# Binding the helical face of an Ahrensia LprI-like protein

The binder covers a surface of helices and an adjoining loop on a lysozyme inhibitor LprI-like N-terminal domain-containing protein from Ahrensia. A 93-residue minibinder meets this surface mainly through helices 3 and 4 and the loop before helix 3. All structures and outcomes here are computed predictions, with no experimental check.

Target sequence: MNNTIIVTAALSFATLCTMAQASDQEVDCDNAETQFEMNHCSGLEFDAADKALNKTWSKIRAAVKTIDENNKEYAPYEPSAADNLLKAQRAWIDYRDGQCAAEAAQYAGGTIQPLIRSTCLTDMTKKRTKELQEMIVDR

Starting binder: MSKAERIESRLEEEVRKVFESESASPELKRFARRIYRRIKEVLGDPNKKSLGMRAFLAAREAYQESEPSSEKQAFFRSVLKILEEEGEEDIKP

Modelled complex:
């Protein structure tokens, strides 16, 4: 529920003006009980995994650009490591989204379908983050 | 019956179906036992918060660790159906 809705007329909707129960927007993910709550909380877990991937991506992008700088002198026509990694990442995003949509489709018609999709997205995103971290091994 | 007791009872029934099946592979029987054990550990935890979510994650982890097969997928789907339905039920004594 958005707490920014202001009604200047008589308040005829149930409990809207005192919906300062911010807990409606802050499902207790330490105790997700209903399928709706589980779906919501798994979505938040994906959001967190996605943020962690983006943070890792920024670090890895800088590292591969350094590889490209180091190659300028003796391999000036080598395709850019940064460009190829970006191509790989875009393809991987499509792969992740397609895979998880297909996995979730097996549960279509059930309220658990969003949980399957979000959990799949989270797992694949965490695995990719680790892959990127391991790609640039400190030597 | 508590949510934990309902989940355990229904899961026991699905596992029994696997072990009584003449066509179930040894791999499926091992997988069903593994799922049962991991969910039962969750159900027995004194901390009852997010019971369905924790059972789901435990079952999914076991599924991801196994080599995929159609019979394991079918069993896993039956487990997810139990968790989905019991997550939507509010049965009071």
């Amino acid at each position: 529920m958005n707490n920014t809705i202001i009604v200047t007329a008589a308040l005829s909707f149930a409990t809207l003006c005192t919906m300062a129960q911010a807990s409606d927007q802050e499902v207790d993910c330490d105790n997700a009980e209903t399928q709706f709550e589980m779906n919501h909380c798994s979505g938040l877990e994906f959001d967190a995994a996605d943020k962690a991937l983006n943070k890792t991506w920024s670090k890895i992008r800088a590292a591969v650009k350094t590889i490209d700088e180091n190659n300028k002198e003796y391999a000036p026509y080598e395709p850019s490591a940064a460009d190829n990694l970006l191509k790989a990442q875009r393809a991987w995003i499509d792969y992740r989204d397609g895979q998880c949509a297909a996995e979730a489709a097996q549960y279509a018609g059930g309220t658990i379908q969003p949980l399957i999709r979000s959990t799949c997205l989270t797992d694949m995103t965490k695995k990719r983050t680790k892959e990127l971290q391991e790609m640039i091994v400190d030597r | 019956m508590s949510k934990a007791e309902r989940i355990e009872s229904r899961l026991e029934e699905e596992v029994r179906k696997v072990f009584e099946s003449e066509s179930a592979s040894p791999e499926l029987k091992r997988f069903a036992r593994r799922i049962y054990r991991r969910i039962k550990e969750v159900l027995g935890d004194p901390n009852k918060k997010s019971l369905g979510m924790r059972a789901f994650l435990a079952a999914r982890e076991a599924y991801q660790e196994s080599e995929p097969s159609s019979e394991k997928q079918a069993f896993f789907r039956s487990v997810l159906k139990i968790l989905e339905e019991e997550g939507e039920e509010d049965i009071k004594p």

Every substitution is in the binder. Each round is compared with the baseline, the best design up to that point.

## Helices 3 and 4 and the neighboring loop

Round 1 is Gly52Arg/Leu57Ile/Glu84Phe. Gly52 and Leu57 graze target Met38 and Thr119, respectively, while Glu84 hydrogen-bonds to target Thr111 and the Ile112 backbone. Predicted affinity declines from the baseline, and the model cannot place the binder reliably. Phenylalanine cannot make glutamate's hydrogen bonds, and arginine may crowd Met38.

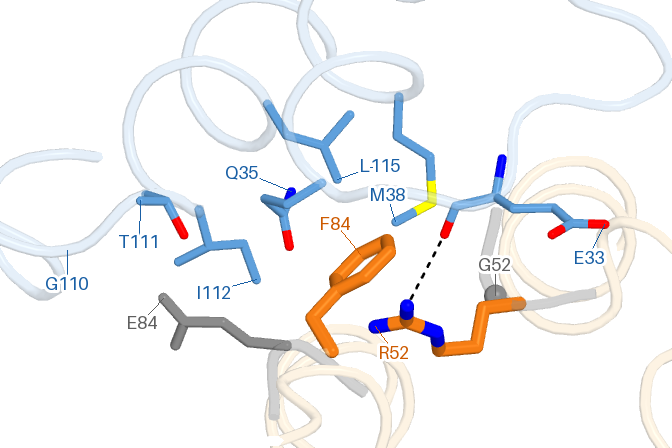
Glu84Phe and Gly52Arg near target Met38, Thr111 and Ile112, with old side chains gray, new ones orange and target residues blue. Only one of the repeated predictions is pictured each time, with dashes for its possible hydrogen bonds; the text counts only contacts that most of the models share.

Round 2 is Arg60Thr/Arg77Asp. Arg60 forms a salt bridge with target Glu103 and rests on Thr119; Arg77 lies against target Tyr107. The pair is predicted to destabilize the complex, leaving its geometry uncertain. Removing both positive charges and adding a negative one probably suits this acidic target poorly.

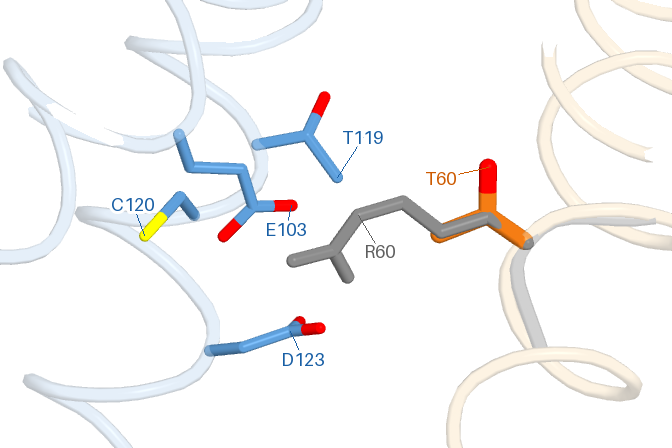
Arg60Thr, overlaid on the baseline pose, with target Glu103 and Thr119.

Round 3 is Ser50Leu/Gln73Arg. Ser50 hydrogen-bonds to the target's loop backbone from Asp30 to Ala32, and Gln73 to target Gln106. The model predicts a worse binder, with no settled pose. Leucine lacks serine's hydroxyl, though the change at 73 could also be responsible.

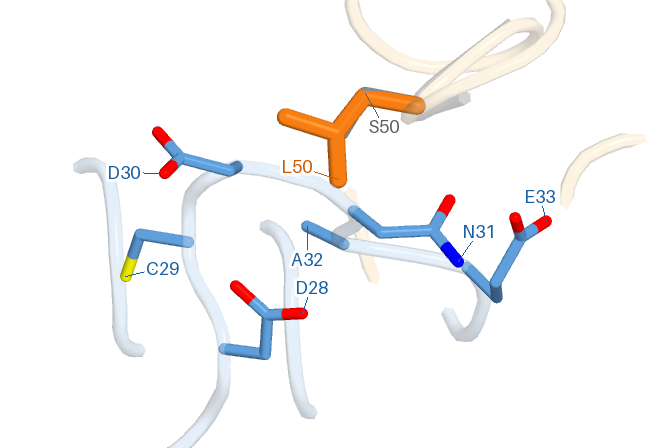
Ser50Leu, overlaid on the baseline pose, beside target Asp30, Asn31 and Ala32.

Round 4 is Arg77Ala/Asp90Asn. Arg77 leans on target Tyr107, and Asp90 has no lasting contact. Predicted affinity improves, and both substitutions enter the baseline. Ala77 only brushes Tyr107 and Asn90 stays free, but binder Glu88 now meets target Thr111. These contacts leave the gain unexplained; shedding the negative charge at 90 may help.

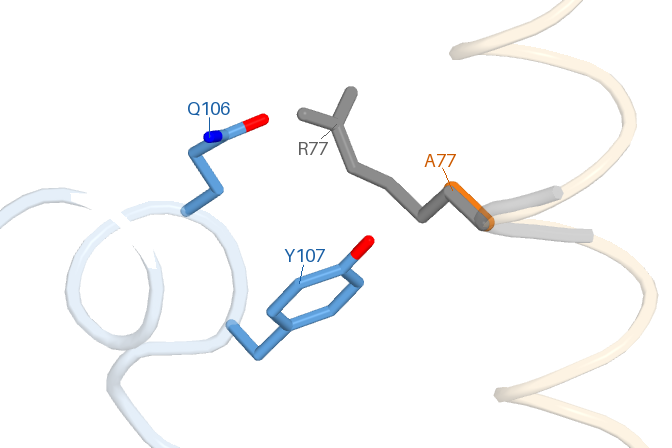
Arg77Ala beside target Gln106 and Tyr107.

## The central hydrophobic patch and its polar border

Round 5 is Ser50Gln/Phe56Tyr/Leu57Ala. Ser50 hydrogen-bonds to target Asn31 and Ala32, Phe56 covers target Leu115, Ile116 and Thr119, and Leu57 skims Thr119. The set is predicted to destabilize the complex severely, and no dependable pose emerges. Glutamine may be too long for the loop, and tyrosine may bury a hydroxyl among nonpolar groups.

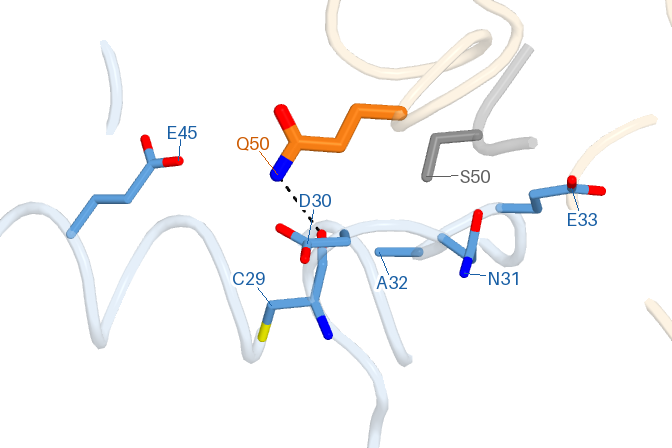
Ser50Gln beside the target loop from Cys29 to Glu33.

Round 6 is Gln73His/Glu84Ile. Gln73 hydrogen-bonds to target Gln106; Glu84 does so to target Thr111 and Ile112 and also touches Gly110. The prediction is a much worse binder of uncertain placement. As in round 1, a nonpolar residue at 84 forfeits hydrogen bonds, although histidine may share the blame.

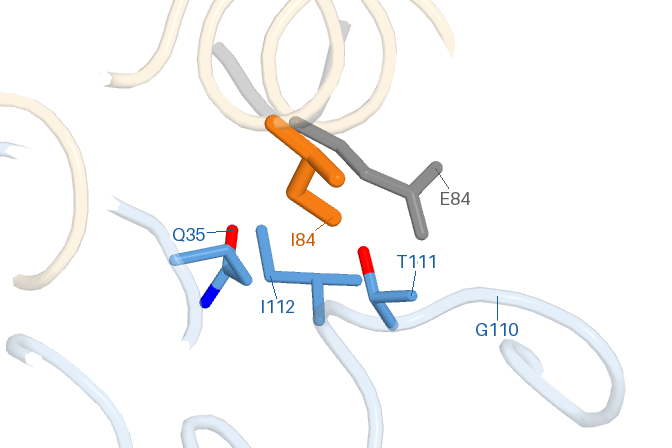
Glu84Ile, overlaid on the baseline pose, near target Gly110, Thr111 and Ile112.

Round 7 is Lys3Leu/Phe56Met/Gln73Val. Lys3, in helix 1, hydrogen-bonds to the backbone of target Glu33, Phe56 sits on the patch around target Leu115, and Gln73 pairs with target Gln106. Predicted affinity falls far below the baseline, with no trustworthy pose. Likely costs include losing the flat ring at 56 and the amide at 73.

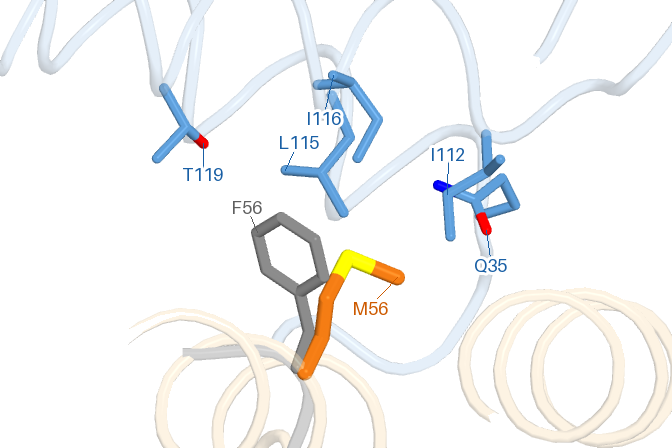
Phe56Met, overlaid on the baseline pose, against target Leu115, Ile116 and Thr119.

Round 8 is Lys49Arg/Leu57Gly/Phe76Leu. Lys49 rests against target Asn31, while Leu57 and Phe76 lightly touch target Thr119 and Tyr107, respectively. The complex is predicted to be strongly destabilized, and its arrangement is unresolved. Such modest contacts explain little; glycine may weaken helix 3, or losing Phe76 may disturb the binder's own packing.

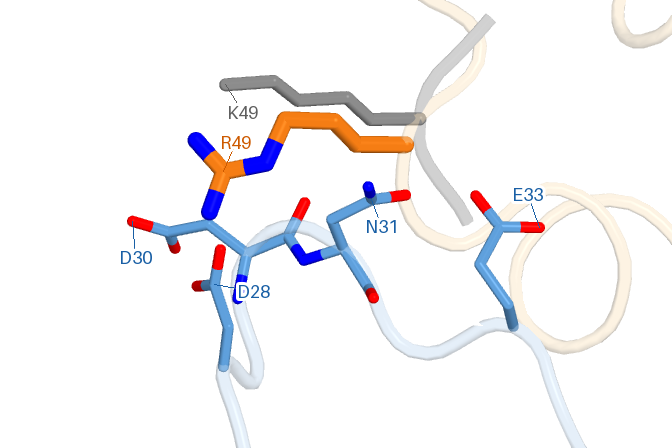
Lys49Arg, overlaid on the baseline pose, near target Asp30 and Asn31.

## Around target Met38 and Tyr107

Round 9 is Lys3Tyr/Gly52Ala/Ile91Ala. Lys3 bonds to the target's Glu33 backbone, Gly52 grazes target Met38, and Ile91 has no stable partner. The model predicts a better binder, which becomes the baseline. Ala52 packs against Met38, Tyr3 makes no lasting contact, and Ala91 brushes target Glu33 and Thr34. Binder Lys49 shifts to target Asp30, and Ser50 to the Cys29 and Asp30 backbone. Alanine plausibly fills a small gap at 52 and steadies the helix, but its contribution is not isolated.

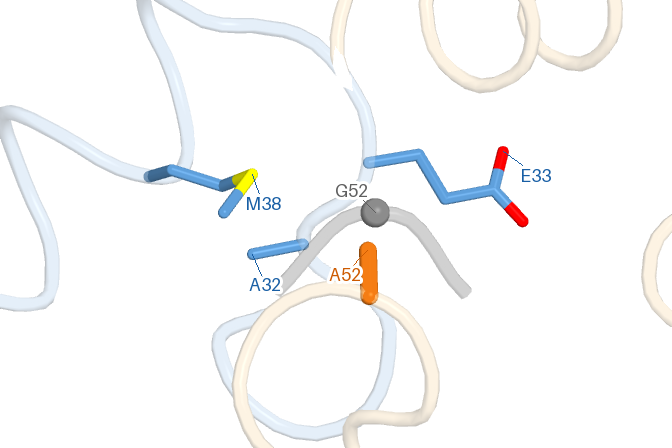
Gly52Ala beside target Ala32, Glu33 and Met38.

Round 10 is Lys49Glu/Leu80Phe. Lys49 lies on target Asp30, and Leu80 on target Tyr107 and Ile112. Predicted affinity drops sharply, and the binder has no reliable placement. Glutamate may repel Asp30, and phenylalanine may overfill leucine's space.

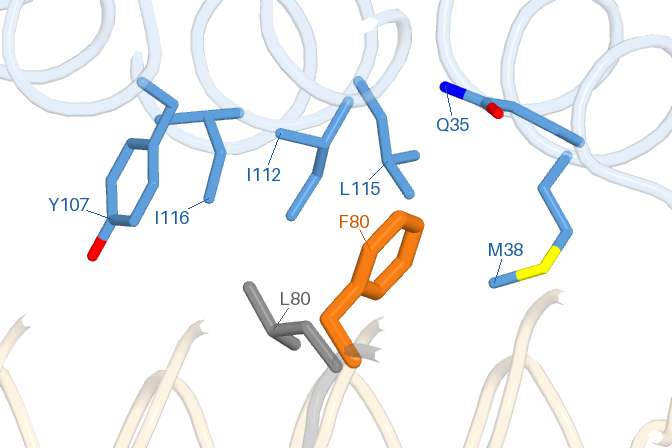
Leu80Phe among target Tyr107, Ile112, Leu115 and Ile116.

Round 11 is Leu57Lys/Ala77Arg. Leu57 skims target Thr119, and Ala77 now has no steady contact. The pair is predicted to stabilize the complex and is carried forward. Lys57 forms a salt bridge with target Glu45, while the restored Arg77 lies on target Tyr107 and hydrogen-bonds to the Gln106 backbone. Binder Met53 also reaches target Ser42, and the bond from Gln73 to target Gln106 is present again. Added positive charge probably helps, though round 4 suggests Arg77 is not essential.

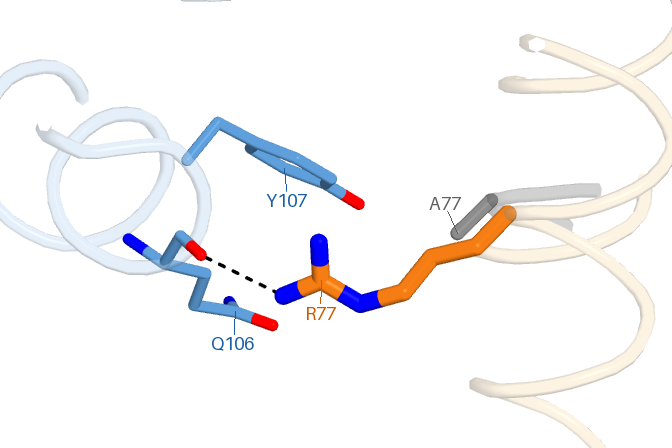
Ala77Arg beside target Gln106 and Tyr107.

Round 12 is Met53His/Tyr63Gln. Met53 contacts target Met38, Ser42 and Leu115; Tyr63 grazes target Gln106 and Tyr107. The result is a worse predicted binder. His53 retains only Met38, Gln63 loses contact, and binder Ser50 loses its bonds to target Cys29 and Asp30. A polar, rigid ring probably fits here less well than flexible methionine.

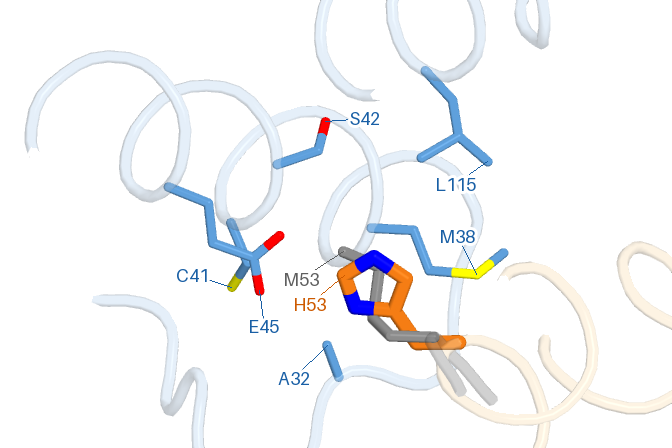
Met53His near target Met38, Ser42 and Leu115.

## The interface rim and the loop contact

Round 13 is Lys48Leu/Gln73Met. Lys48 has no regular partner, and Gln73 hydrogen-bonds to target Gln106. Predicted affinity declines steeply. Leu48 brushes target Glu33, and Met73 packs against target Gln106 and Tyr107 without the hydrogen bond. Binder Ser50 again loses its loop bonds, and Met53 loses target Ser42. Packing at 73 seems a poor replacement for the amide, though the lost charge at 48 may also matter.

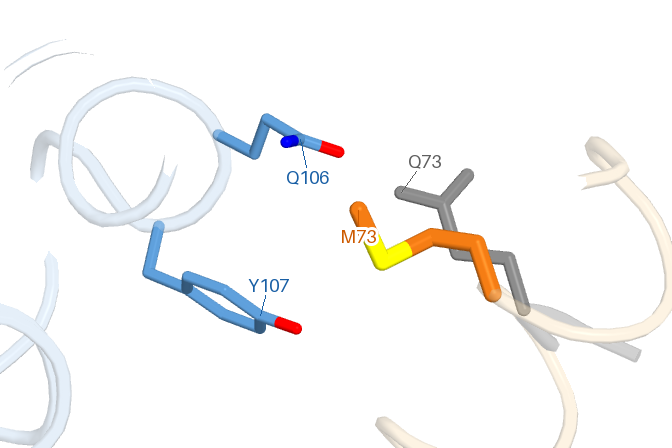
Gln73Met beside target Gln106 and Tyr107.

Round 14 is Glu88Trp/Ala91Gln. Glu88 rests on target Thr34 and hydrogen-bonds to the Gln35 backbone; Ala91 lightly touches target Glu33 and Thr34. The pair is predicted to destabilize the complex greatly, leaving no credible pose. Both larger side chains may crowd the target, and tryptophan cannot accept glutamate's hydrogen bond.

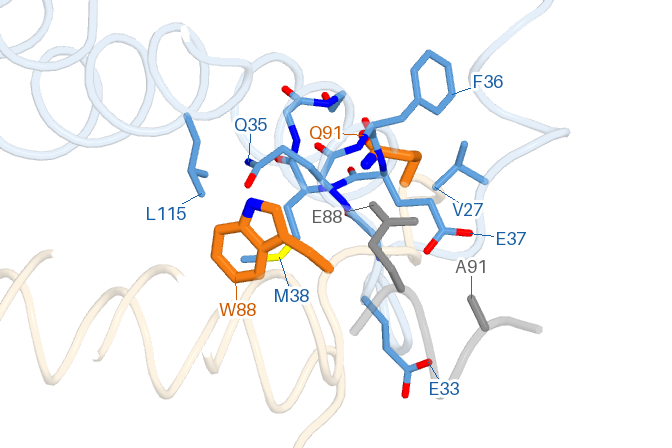
Glu88Trp and Ala91Gln, overlaid on the baseline pose, near target Glu33, Thr34 and Gln35.

Round 15 is Lys49His/Met53Phe. Lys49 lies against target Asp30, and Met53 against target Met38, Ser42 and Leu115. The model predicts a worse binder. Phe53 keeps those partners and adds target Ala32, Cys41 and Glu45, but His49 only skims the loop, and binder Ser50 slips back to target Asn31 and Ala32. The ring may nudge the loop contact out of place, offsetting its broader packing.

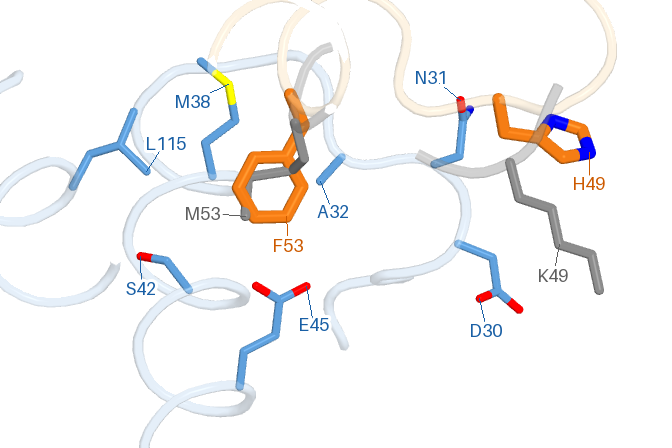
Met53Phe and Lys49His near target Asp30, Met38, Ser42 and Leu115.

Round 16 is Asn47Asp/Ala55Leu/Ser70Pro, in the loop, helix 3 and helix 4, respectively. None of the old residues steadily touches the target. Predicted affinity improves, and all three substitutions are kept. The new residues make no lasting target contact either, so any benefit presumably comes through the binder's own fold.

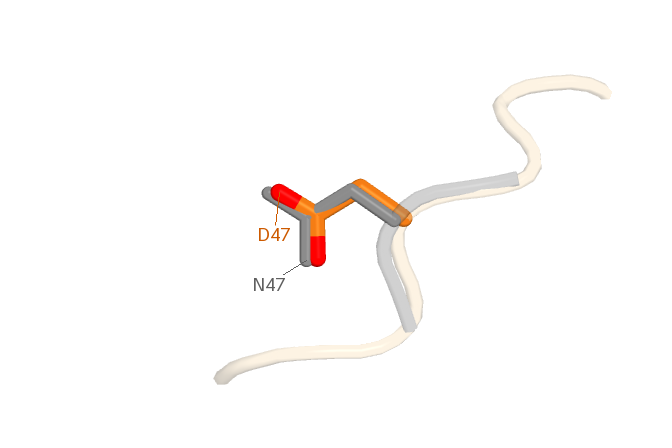
Asn47Asp, with no target residue close enough to be drawn.

## The complete interface

The round 16 design is the best overall, with a confidently modelled interface and a predicted ranking far above the start. It carries Lys3Tyr/Asn47Asp/Gly52Ala/Ala55Leu/Leu57Lys/Ser70Pro/Asp90Asn/Ile91Ala.

Final binder: MSYAERIESRLEEEVRKVFESESASPELKRFARRIYRRIKEVLGDPDKKSLAMRLFKAAREAYQESEPSPEKQAFFRSVLKILEEEGEENAKP

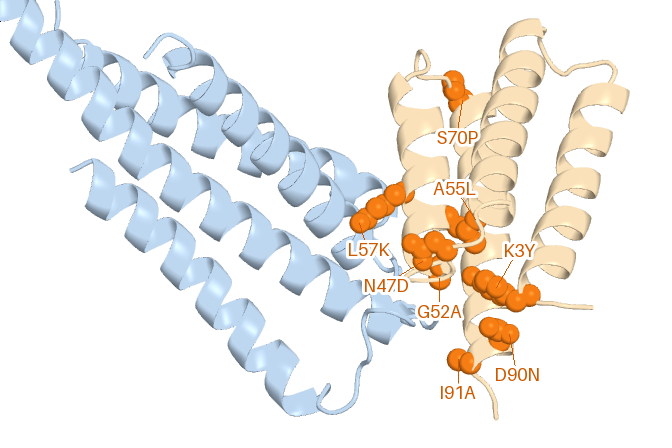
The final complex, with the target pale blue, the binder pale orange and side chains that differ from the start as orange spheres.

Because every round combines substitutions, individual preferences are inferences. The predictions favor a closely fitted nonpolar center: small Ala52 on target Met38, flexible Met53 across target Met38, Cys41, Ser42 and Leu115, Phe56 on target Leu115, Ile116 and Thr119, and Leu80 on target Tyr107 and Ile112.

Around that center, they favor positive side chains facing the target's acids: Lys49 by Asp30, Lys57 with Glu45 and Arg60 with Glu103. Polar residues complete the rim. Ser50 bonds to the target's loop backbone, Gln64 to target Glu103, Gln73 and Arg77 to target Gln106, Glu88 to the target's Gln35 backbone, and Asn90 to target Glu33.

The predictions argue against bulky residues at 50 and 52, rings at 53 or 80, acids at 49 or 77, and replacing Phe56 or Gln73. Hydrophobic replacements at 84 and 88 also appear only in poorer designs, although Glu84 is not among the final contacts.